Biochemist: The target is a membrane protein from Marinomonas ushuaiensis: MEVKRFDSAEPYDAKGHFNMSAMRLQGKGVTNLEDYWVGFSTFLPGGGADKASAPTGKVYVVLKGEMTVTSSDGEVILGQYDSCYLPPNTERSIENKTNNPVQMLVISPN

The starting nanobody, numbered sequentially along its chain, is: QVQLQESGGGLVQPGGSLRLSCAASGTLLKYNVLGWYRQAPGKERELVASIFSNGVKAYAESVEGRFTISRDNVKNTLYLQMNSLKPEDTAMYYCRDFDRESWGQGTQVTVSS

Structural biologist: All structures and binding effects here are computed predictions that experiments would have to confirm.

Biochemist: The first trial changes the binder's F to R at position 52 and S to T at position 53. What happens?

Structural biologist: It ranks worse than the starting design, which remains the parent, meaning the best design so far. In CDR2, F52 lies against the target's M20, S21, T42 and L44, while S53 grazes target M23. The variant has no reliable pose. A charge may suit that partly nonpolar patch poorly, but the two substitutions can't be separated.

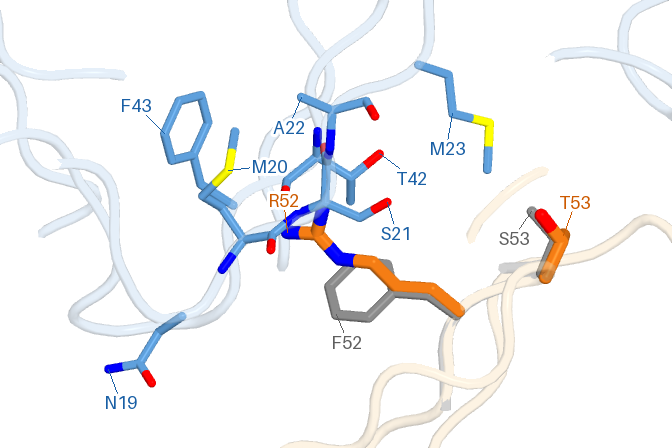
F to R at 52 and S to T at 53, overlaid on the parent's pose near target M20, S21, M23 and T42, with old side chains gray, new ones orange and target residues blue. These views use one predicted model apiece and draw its polar contacts as dashes; some don't hold up in repeat predictions, and the text doesn't count them.

Biochemist: What about N to M at position 32 with S to N at position 50?

Structural biologist: Computed binding goes down. In the parent, N32 of CDR1 has no stable target contact, and S50 of CDR2 only brushes target L44. The variant can't be placed with confidence, so contacts leave the loss unexplained.

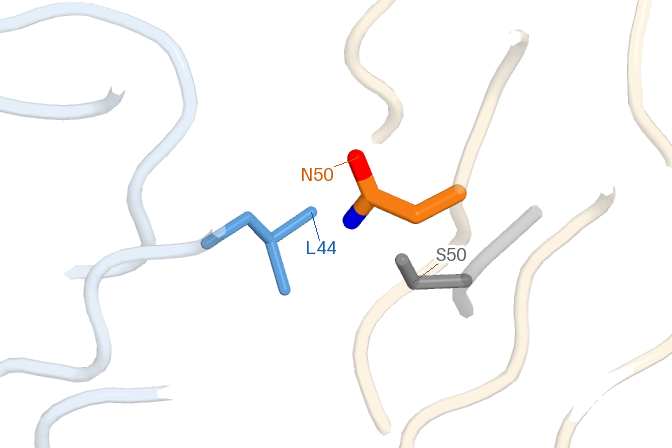
S to N at 50, beside target L44.

Biochemist: And V to S at position 33 with V to D at position 56?

Structural biologist: That pair scores below the parent. V33 in CDR1 rests on target L44, and V56 in CDR2 lightly touches target M20. Making both polar plausibly removes useful nonpolar surface, though the new pose is too uncertain to tell.

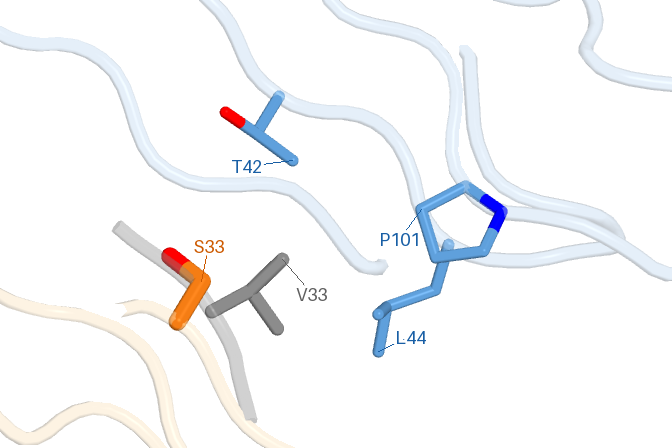
V to S at 33, overlaid on the parent's pose near target T42, L44 and P101.

Biochemist: How does N to G at position 32 do alone?

Structural biologist: Predicted affinity is lower, and no dependable pose emerges. Since N32 has no lasting target contact and both variants replacing it lose ground, it may help shape CDR1.

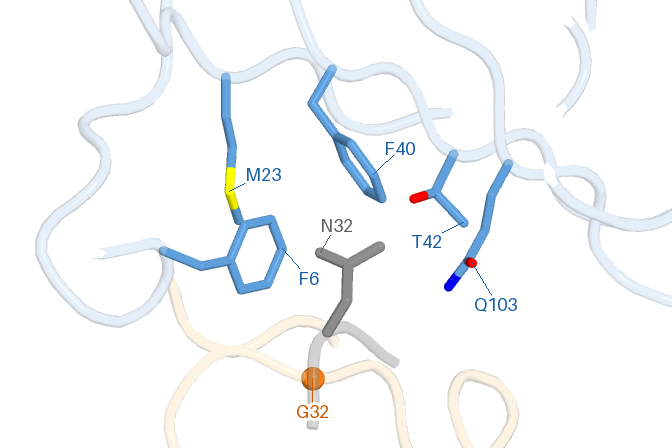
N to G at 32, overlaid on the parent's pose near target F6, M23, F40 and T42.

Biochemist: Next is F to K at position 52 with R to E at position 96.

Structural biologist: It ranks worse. Lysine replaces the ring lying on the target's strands, while the charge reverses at CDR3 position 96, which had just reached target N100. The pose is unresolved. Both variants with a positive residue at 52 fall back, but each carries a second substitution.

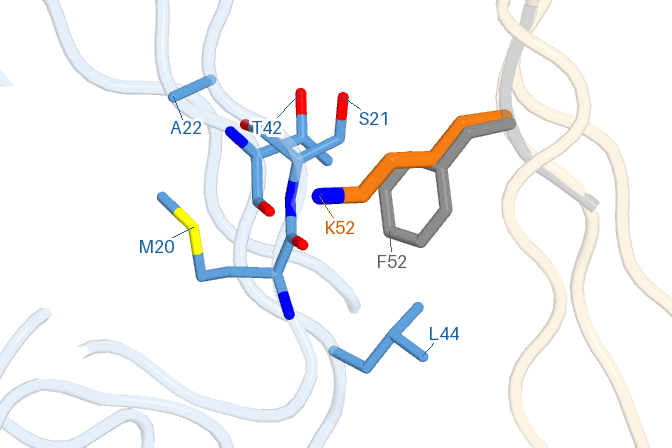
F to K at 52, overlaid on the parent's pose near target M20, S21, T42 and L44.

Biochemist: What does F to V at position 52 do?

Structural biologist: It scores far above the parent and takes its place. Valine keeps the packing on target S21, T42 and L44, gives up M20, and the pose shifts. Binder Y37 gains a hydrogen bond to target N100. Binder N54 trades its hydrogen bond to target S21 for one to the M20 backbone, and now packs against S21. A smaller nonpolar side chain seems to let the surrounding interface settle into a better fit.

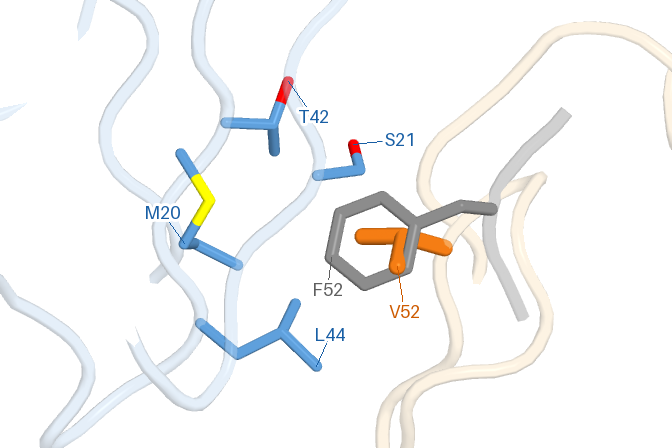
F to V at 52, among target M20, S21, T42 and L44.

Biochemist: Then A to I at position 58 with E to Y at position 101?

Structural biologist: Computed binding goes down sharply. In CDR2, I58 adds target N19 to alanine's contact with L44. In CDR3, Y101 rests against target K64, where glutamate made a salt bridge. The pose moves, and despite gains such as a salt bridge from binder K30 to target D7, binder V33 leaves target T42 and binder N54 loses its hold on M20 and S21. Either substitution could be responsible.

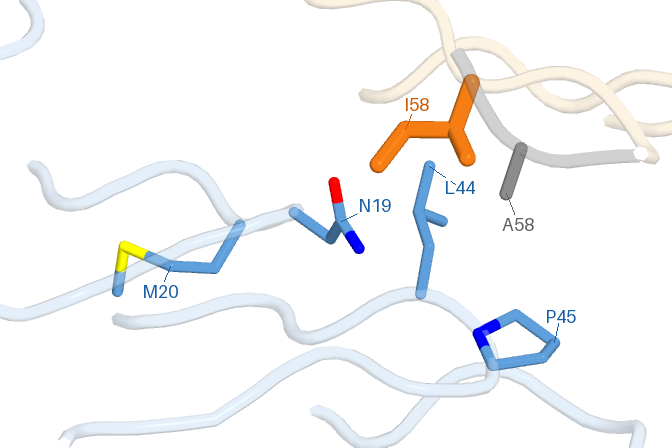
A to I at 58, near target N19, M20, L44 and P45.

Biochemist: How about K to R at position 30?

Structural biologist: Predicted affinity is about unchanged, so lysine stays. K30 in CDR1 has no steady contact in this parent, and arginine only skims target D7. Elsewhere, binder F98 gains packing on target K64 and Q103, without evident benefit.

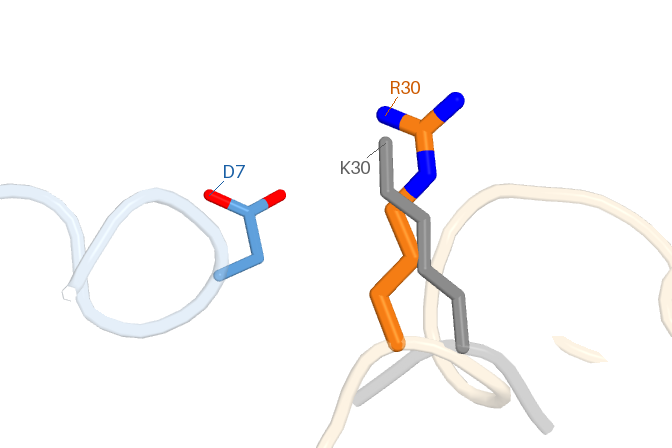
K to R at 30, beside target D7.

Biochemist: And A to L at position 58?

Structural biologist: This ranks worse than the parent. Leucine still meets target L44, but the pose shifts. The binder picks up contacts with target D7 and F6, while its V33 loses T42, V52 loses S21, and N54 loses the bond to M20's backbone. The extra bulk probably pushes the binder out of its earlier fit.

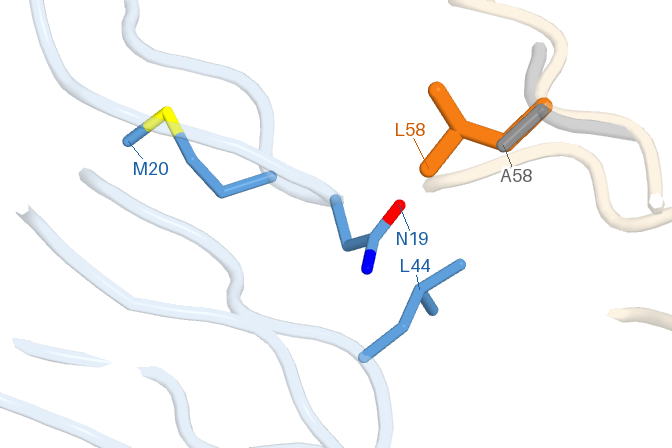
A to L at 58, with the old binder overlaid on the new pose near target N19, M20 and L44.

Biochemist: What comes of Y to W at position 31?

Structural biologist: It scores level with the parent and isn't kept. The CDR1 tyrosine leans on target D7, whereas tryptophan spreads over F6, A9, P11 and M23 and hydrogen-bonds to A9's backbone. The contacts don't explain why that broader footprint brings no gain.

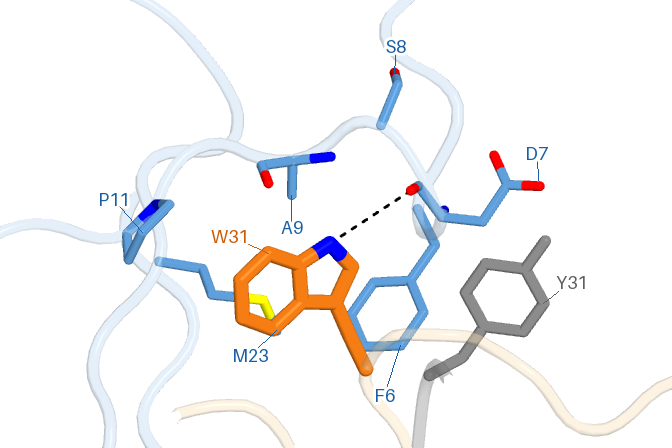
Y to W at 31, near target F6, D7, A9, P11 and M23.

Biochemist: Now L to F at position 29 with Y to N at position 31.

Structural biologist: Predicted affinity is higher, and both carry forward. F29 packs against target D7, where leucine had no stable contact. N31 hydrogen-bonds to the backbone of target F6, D7 and A9 and nestles against F6, D7 and M23. The backbones of binder K30 and N31 also bond to D7. Asparagine's small amide looks well suited to the backbone around this short target helix, although this trial can't divide the credit.

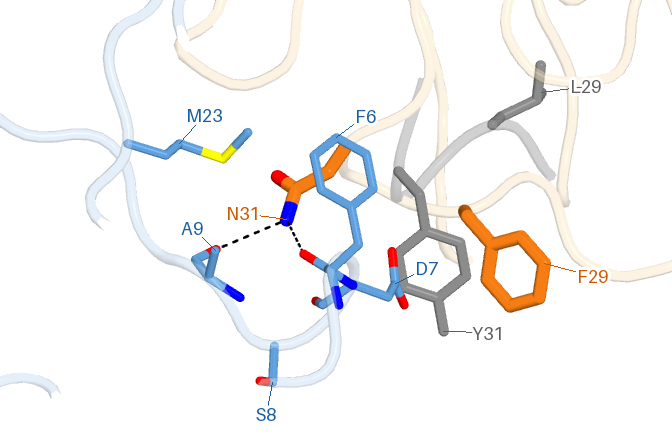
Y to N at 31 and L to F at 29, near target F6, D7, A9 and M23.

Biochemist: What about S to Y at position 50?

Structural biologist: It scores far below the parent. Serine sits lightly by target L44 and P45, while tyrosine reaches P101. Meanwhile, binder V52 loses target T42, and binder N31 loses its bond to D7's backbone. I infer there is too little room for a ring here.

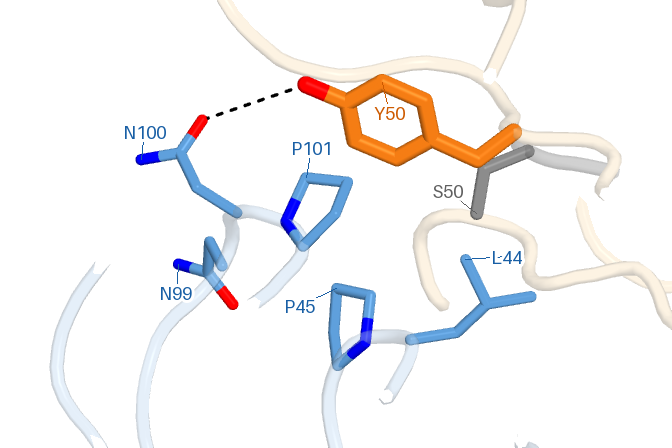
S to Y at 50, near target L44, P45 and P101.

Biochemist: And F to G at position 29?

Structural biologist: Computed binding goes down. Glycine loses the ring's contact with target D7, and binder N31 loses its packing and its own backbone's hydrogen bond to that residue. This suggests F29 helps hold CDR1 in place, though glycine's flexibility could also matter.

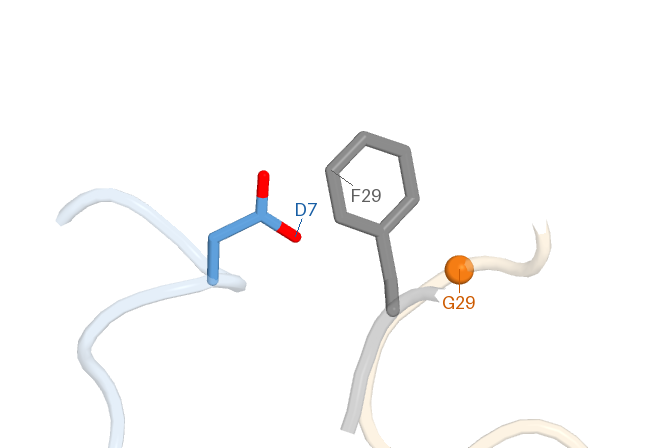
F to G at 29, beside target D7.

Biochemist: How does V to H at position 56 fare?

Structural biologist: Predicted affinity is much lower. Both side chains lie against target N19, and the only contact lost is the hydrogen bond from binder N31's backbone to target D7. That hardly explains so large a drop. Histidine here and aspartate earlier are both more polar than valine, which may be unwelcome.

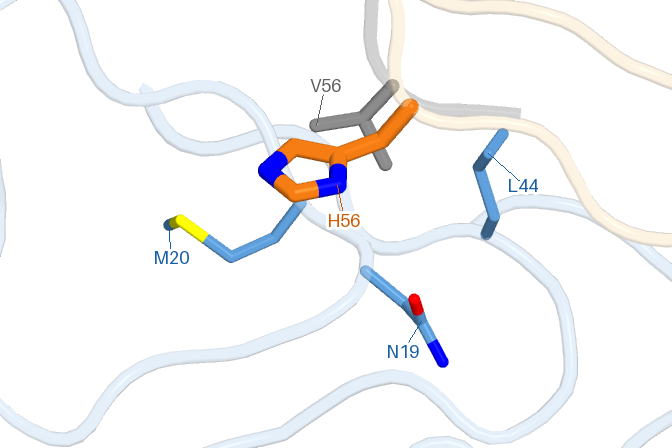
V to H at 56, near target N19, M20 and L44.

Biochemist: Next, A to V at position 58?

Structural biologist: It ranks about the same, so alanine remains. Valine keeps target L44 and adds N19 and P45. Considering leucine and isoleucine on the earlier parent, this position appears to tolerate only a little extra size.

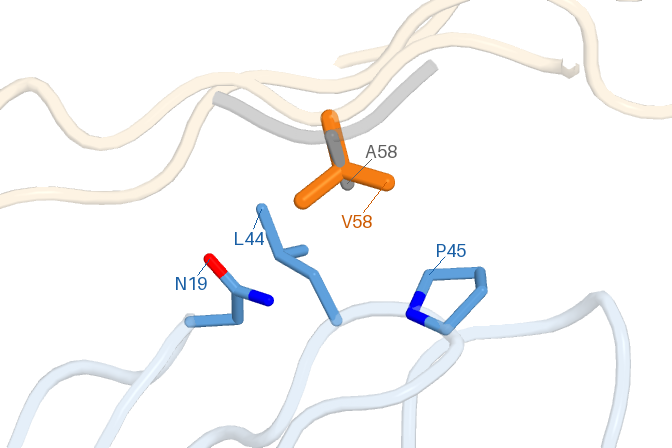
A to V at 58, near target N19, L44 and P45.

Biochemist: What happens with E to D at position 101?

Structural biologist: Computed binding goes up, making this the parent. Glutamate forms a salt bridge with target K64, which the shorter aspartate scarcely reaches, while binder F98 gains packing on target Q103. Shortening the side chain may let CDR3 sit better. However, that F98 contact appeared earlier without a gain, so the explanation is incomplete.

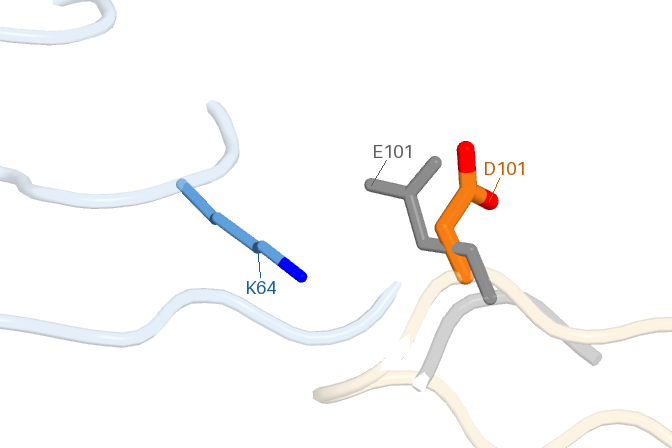
E to D at 101, beside target K64.

Biochemist: And D to T at position 99?

Structural biologist: Predicted affinity holds steady, and the parent stays. Threonine preserves this CDR3 position's backbone hydrogen bond to target K64 and its bond to Q103. It adds packing on target F6, perhaps offset by binder N31 losing contacts with D7.

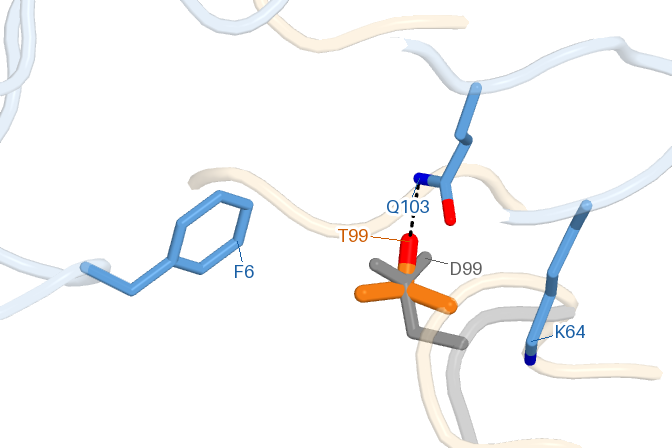
D to T at 99, near target F6, K64 and Q103.

Biochemist: What about D to N at position 101?

Structural biologist: It scores about even with the parent, so aspartate is retained. Both residues only graze target K64, and the neutral amide's similar showing suggests that negative charge is dispensable here.

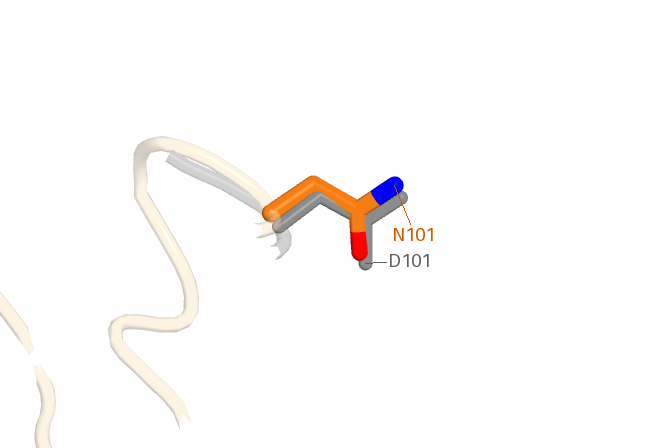
D to N at 101, with no target residue close enough to be drawn.

Biochemist: Which design is best overall?

Structural biologist: It combines F to V at position 52, L to F at position 29, Y to N at position 31 and E to D at position 101. It ranks far better than the start and has a confidently predicted interface: QVQLQESGGGLVQPGGSLRLSCAASGTLFKNNVLGWYRQAPGKERELVASIVSNGVKAYAESVEGRFTISRDNVKNTLYLQMNSLKPEDTAMYYCRDFDRDSWGQGTQVTVSS

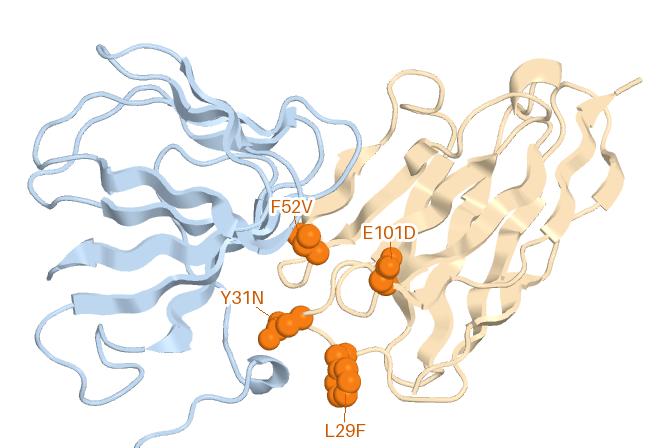
The final complex, with the target pale blue, the binder pale orange and side chains that differ from the start as orange spheres.

Biochemist: So what does this target want from a binder?

Structural biologist: The predictions favor compact nonpolar side chains over the target's S21, T42 and L44 patch, most clearly valine at binder position 52, flanked by V33 and alanine or valine at 58. Binder S53 and N54 add hydrogen bonds to target S21 and M20, and V56 covers target N19.

At the target's helix, they favor the binder's aromatic F29 against D7 together with a small amide at 31 that bonds to the backbone. In the framework, Y37 bonds to target N100, and L47 covers P45 and P101. In CDR3, positions 98 and 99 hold target K64 through their backbones, while 101 does best with a short polar residue, charged or not.

They disfavor bulk at binder positions 50 and 58, histidine at 56, and glycine at 29 or 32. Positive charge at 52 and serine at 33 are also suspect, though seen only in paired substitutions. Above all, they discourage enlarging a side chain for a new contact at the expense of the fit around it.